A minibinder against a BrnT family toxin

The binder covers a stretch of this bacterial toxin where a phenylalanine-rich helix and loop run into a strand, along with neighbouring loops and the helix at the end of the chain. Its 91 residues include four helices. Every structure here is computed, and each effect on binding comes from a prediction's assessment of the interface, with nothing measured.

Target: MDVYFILNGVTFVWNDEKARINPQNYNGVTFQQATEAFFDPFLVVVDASRNGEARDAVIGLDKRWNLLYVVYIEREKDIIRLISARKATRKEREYYES

Starting binder: MSRDERLREKIRELLEFYLEEKEKAKDPKAKLAYSIKAEYAEAYLSGPLEEHPDIWERYVRELRSQGLSPVRVNLGINARRQQRRRRRRRR

Predicted complex (target, then binder):
Amino acid sequence: MDVYFILNGVTFVWNDEKARINPQNYNGVTFQQATEAFFDPFLVVVDASRNGEARDAVIGLDKRWNLLYVVYIEREKDIIRLISARKATRKEREYYES
Amino acid sequence: MSRDERLREKIRELLEFYLEEKEKAKDPKAKLAYSIKAEYAEAYLSGPLEEHPDIWERYVRELRSQGLSPVRVNLGINARRQQRRRRRRRR
């Protein structure tokens, strides 16, 4: 089942089961938390494609200054599907800060 | 160098980039987007980073009030800066 979440005029959509298990797999990071990273003015976008599926990821700060790695698909203008979210690794933080 | 100092250094570089791109842009909406990004970067540089938890929310609201998509601005402008940075590193 798809969940729709609107923040700052942007529609985020995700599968409710994936959102429920994401914090269990990734140290408590939630999809609602992950939407905040898209409004980090200093965010970085990286390629996250795998097995022929085109995907991007944002490396960006949430409002509590946690640096997140958020895999997403841009569906239409201002519609973003979240796939997974976790804290950035040390290498990803270094790239973000460079 | 501390984490805060690294982020401030990045923000100073971003500010220079935004001002340069603002002057070069011909599209009024692009000029406005870069102007707002520059104002936001300056706000972060003017004080302790942790005292600005809502500043980016205010700048996001300003972008929306001007008819600009916050996500499209962030994703587009930051990708352009990343391309310029990769070219400088290849030298």

Each variant is compared with the reference, the best design so far. Binder residues are identified by position, while names such as F42 always belong to the target.

1. R to K at position 3 comes with R to L at position 85. The first arginine lies against the like-charged R93, and the second hydrogen-bonds to S98. The ranking hardly moves, so the starting design remains the reference. Lysine keeps the charge near R93 and leucine finds no lasting partner, suggesting that the S98 bonds are dispensable.

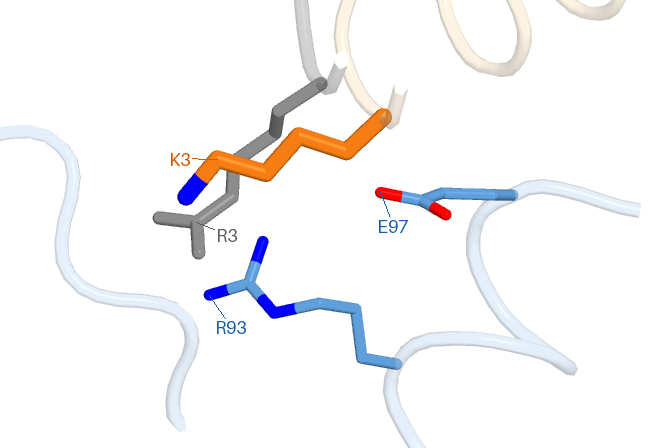
R to K at position 3 with R93 and E97; throughout the close-ups, the old side chain is gray, the new one orange and target residues blue. Throughout, dashed lines are the polar contacts of just the one model drawn; a bond that most other predictions lack is treated as absent in the text.

2. R to T at position 3 removes the arginine beside R93, and Q to T at position 82 replaces a glutamine that touches V44 and hydrogen-bonds to Y95 and the V45 backbone. This variant ranks about level. Both threonines only graze the target, so neither original side chain seems essential here.

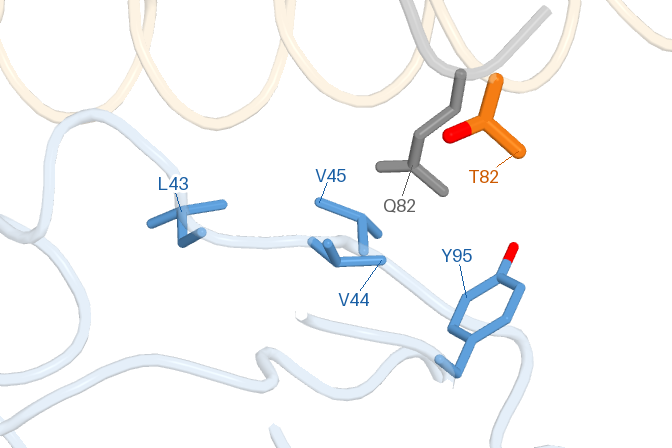
Q to T at position 82, with L43, V44, V45 and Y95.

3. R to I at position 64, in the third helix, replaces an arginine that rests against N8 and hydrogen-bonds to its backbone. The predicted gain is large, and this variant becomes the reference. Isoleucine keeps the contact without the bond. Position 56 now reaches D40 and L61, and position 71 reaches F38, while position 78 loses its backbone bonds. A compact hydrophobic side chain may let the helices settle more favorably.

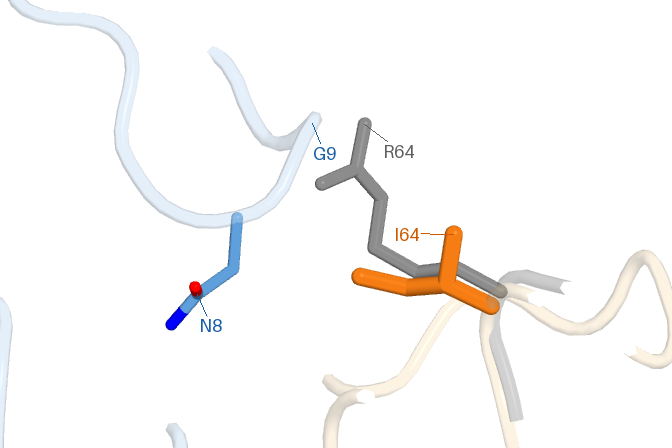
R to I at position 64, with N8 and G9.

4. R to S at position 3, next to R93, is paired with E to L at position 57, where glutamate forms a salt bridge with K63. The variant ranks far lower. Serine hydrogen-bonds to E97, but leucine has no steady partner. Losing the salt bridge could matter, though the two replacements cannot be separated.

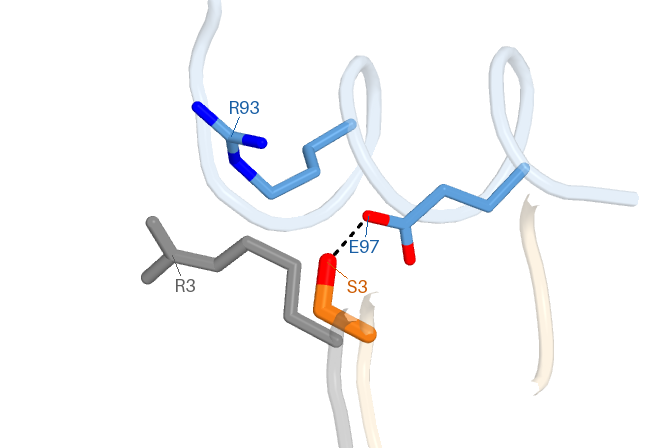
R to S at position 3, with R93 and E97.

5. Q to K at position 82 changes the glutamine bonded to Y95 and the V45 backbone. A predicted loss follows. Lysine holds only the V45 bond. Since threonine gave up both without apparent cost in the earlier background, the added positive charge may be more to blame than the missing bond.

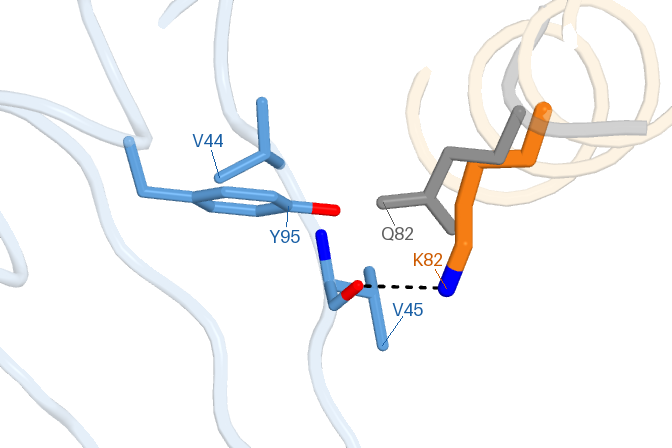
Q to K at position 82, with V44, V45 and Y95.

6. R to N at position 3, beside R93, accompanies K to Q at position 10. That lysine lies along Y96 and E97 and hydrogen-bonds to the backbones of F42 and Y96. The ranking drops steeply, and the binder cannot be placed reliably. Position 3 has tolerated changes before, so suspicion falls on the lost lysine, without proof.

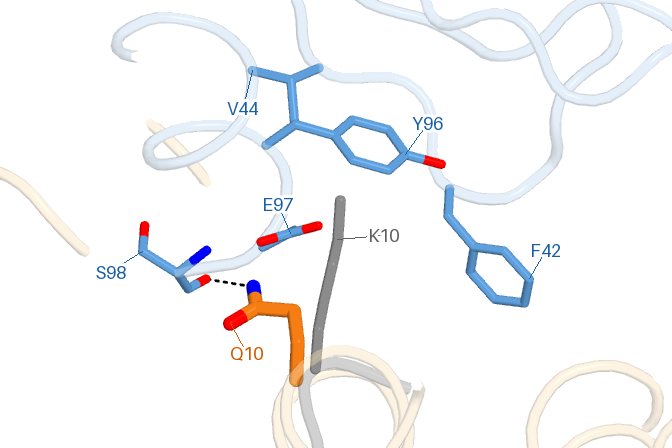
K to Q at position 10, with F42, V44, Y96, E97 and S98.

7. V to I at position 60 adds one carbon to a side chain nestled against N8 and F39. The result is a large predicted loss. Isoleucine touches the same residues, but position 71 leaves F38 and position 78 leaves V44 and V45. In this background, the extra bulk may nudge the fourth helix aside.

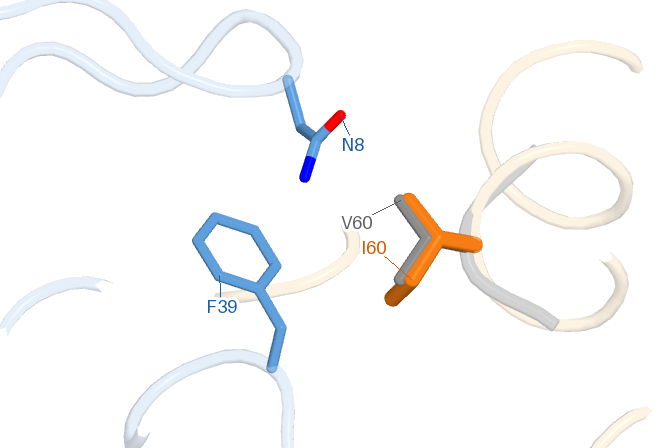
V to I at position 60, with N8 and F39.

8. N to L at position 78 replaces a fourth-helix asparagine lying against V44 and V45. This variant ranks much lower. Despite those hydrophobic neighbours, leucine makes no lasting contact, and position 81 loses its bond to S98. A bulkier nonpolar group probably fits poorly so near the target's backbone.

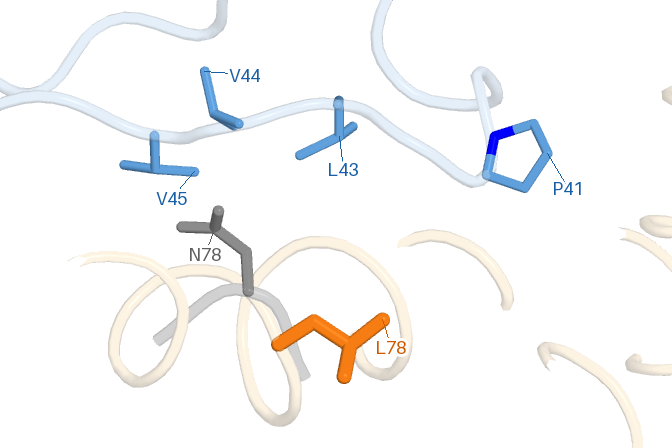
N to L at position 78, with P41, L43, V44 and V45.

9. K to R at position 10 keeps the charge of the lysine bonded to the F42 and Y96 backbones. The predicted loss is large. Arginine preserves those bonds and spreads onto F42 and S98, while position 81 loses its S98 bond. Charge alone is apparently not enough, and the broader tip may crowd the site.

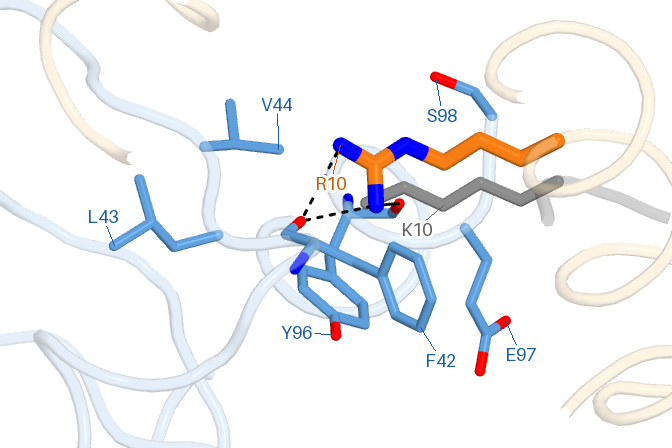
K to R at position 10, with F42, L43, V44, Y96, E97 and S98.

10. L to H at position 14 changes a leucine resting on F42, and E to L at position 50 changes a loop glutamate that brushes W65. Together they rank lower. Both new residues keep the same partners. The more polar histidine may cover a phenyl ring less well, although neither replacement is tested alone.

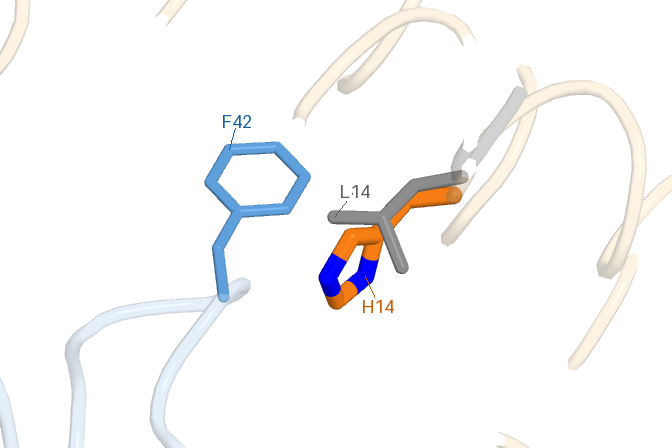
L to H at position 14, with F42.

11. K to F at position 10 is combined with N to L at position 74. The lysine hydrogen-bonds to the F42 and Y96 backbones, and the asparagine to those of F38 and D40 while touching L43. The variant falls far below the reference, with no trustworthy binding arrangement. Neither new side chain can hydrogen-bond, which plausibly leaves backbone groups unsatisfied.

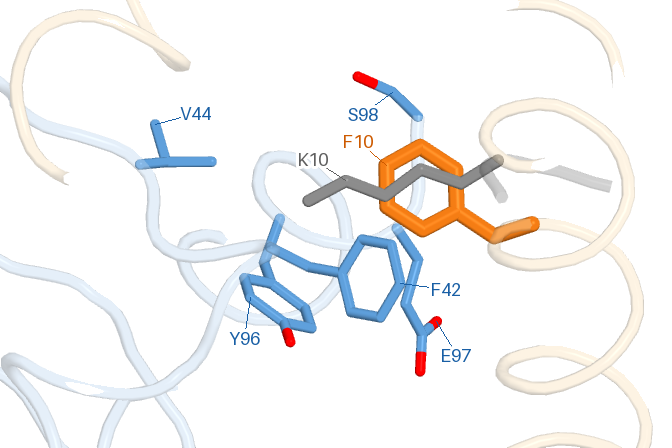
K to F at position 10, with F42, V44, Y96, E97 and S98.

12. L to I at position 75 moves the branch point of a side chain touching Y72. A large predicted loss results. Isoleucine keeps Y72 and adds V45, while position 78 shifts from V44 and V45 toward P41 and L43. Branching next to the backbone may change how the helix sits.

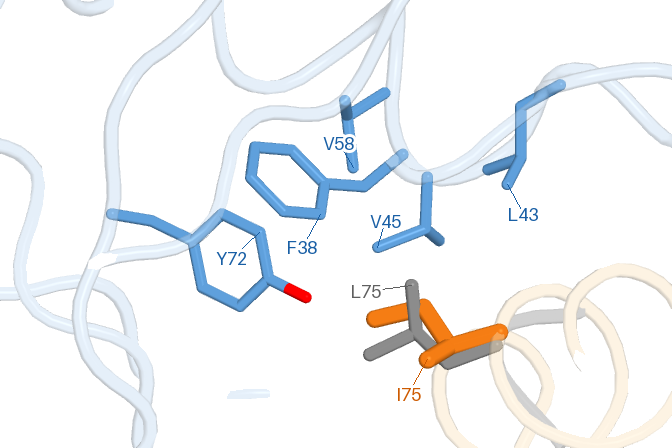
L to I at position 75, with F38, L43, V45, V58 and Y72.

13. Y to F at position 18 alters a tyrosine skimming P41 and F42, and R to I at position 72 removes an arginine beside the like-charged K77. The pair ranks far lower. Phenylalanine grazes only P41, isoleucine meets D78, and position 69 loses its hydrogen bond to D78. A hydrophobic group may suit this acidic spot poorly, but the blame could be shared.

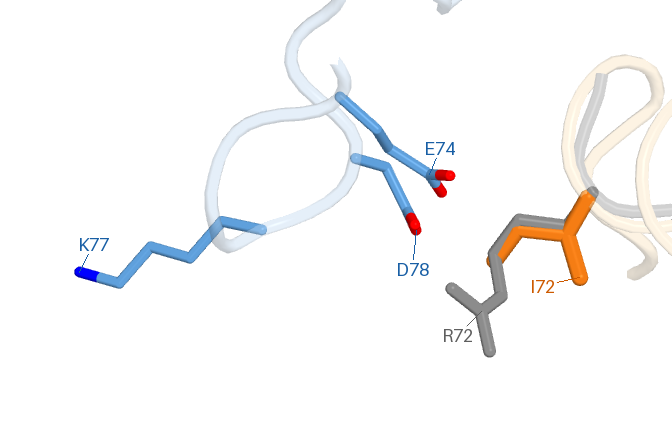
R to I at position 72, with E74, K77 and D78.

14. N to S at position 74 shortens the residue bonded to the F38 and D40 backbones, and Q to M at position 82 removes the amide bonded to V45 and Y95. The predicted loss is large, and the binder's placement becomes uncertain. Serine may be too short to bridge the backbone, though methionine could also contribute.

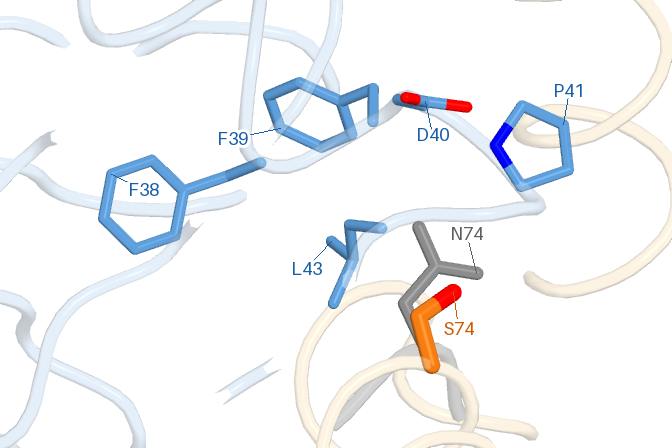
N to S at position 74, with F38, F39, D40, P41 and L43.

15. L to M at position 7, which touches Y96, joins K to M at position 10, the lysine bonded to F42 and Y96. This variant ranks much lower. Position 7 adds W65 and E97, and position 10 lies against F42, Y96 and E97 without hydrogen bonds. Extra hydrophobic contact seemingly cannot replace the amino group.

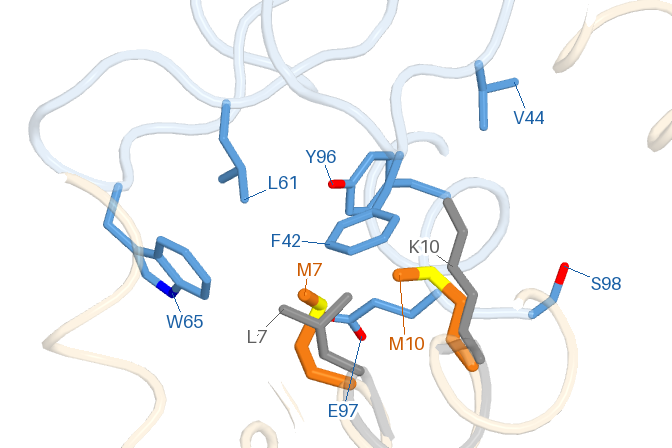
K to M at position 10 and L to M at position 7, with F42, V44, L61, W65, Y96, E97 and S98.

16. W to R at position 56 comes with R to K at position 85. The tryptophan touches F39, D40, L61 and D62 and bonds to the F39 backbone, while the arginine bonds to S98. The variant ranks higher and becomes the reference. The new arginine stays against F39 and D40 and hydrogen-bonds to the backbones of E36, L61 and D62, whereas lysine scarcely reaches S98. Positive charge in this acidic pocket is the likelier cause, though it is not isolated. The salt bridge from position 57 to K63 disappears, so it seems optional.

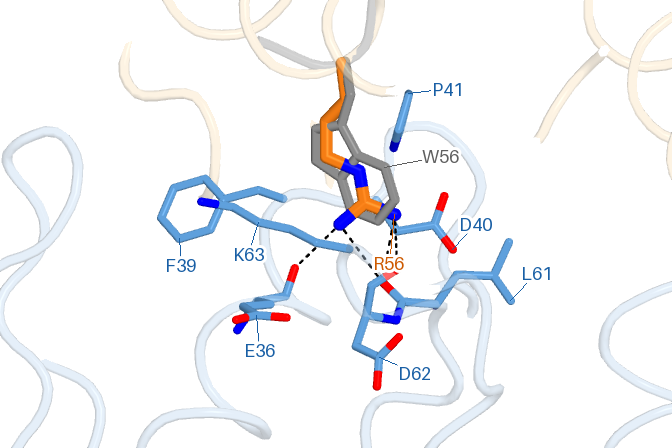
W to R at position 56, with E36, F39, D40, P41, L61, D62 and K63.

17. V to I at position 60, against N8 and F39, is now paired with N to A at position 78, against V44 and V45. The ranking is essentially unchanged, and the reference stands. Isoleucine keeps its partners and alanine touches L43. The earlier penalty for isoleucine is not seen, perhaps because the small alanine or the new arginine at position 56 accommodates it.

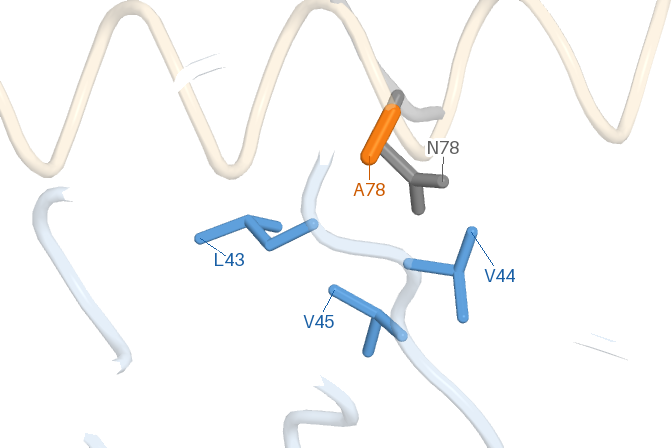
N to A at position 78, with L43, V44 and V45.

The best design is variant 16, carrying R to I at position 64, W to R at position 56 and R to K at position 85. It ranks far above the start, with a confidently predicted interface.

Final binder: MSRDERLREKIRELLEFYLEEKEKAKDPKAKLAYSIKAEYAEAYLSGPLEEHPDIRERYVRELISQGLSPVRVNLGINARRQQRKRRRRRR

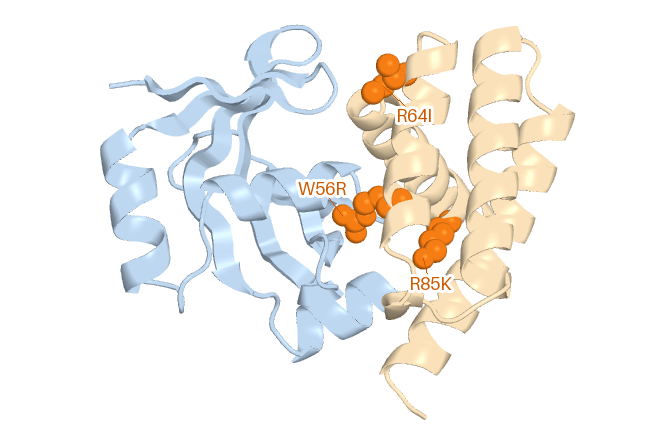
The final complex, with the target pale blue, the binder pale orange and side chains changed from the start as orange spheres.

The predictions favor hydrophobic cover for the target's N8, F39 and F42: isoleucine at position 64, valine at position 60 and probably leucine at position 14. Leucine is also preferred to isoleucine at position 75, near L43. Exposed target backbone calls for well-fitted hydrogen-bond donors, above all lysine at position 10, where every replacement accompanies a large predicted loss. Asparagine at position 74 and arginine at position 56 appear to serve similarly, though that evidence comes from paired replacements.

Positions 3 and 85 look more forgiving. The predictions argue against leucine at position 78, lysine at position 82 and enlarging position 60 on its own, and against assuming that a similar side chain or an added contact will fit this surface.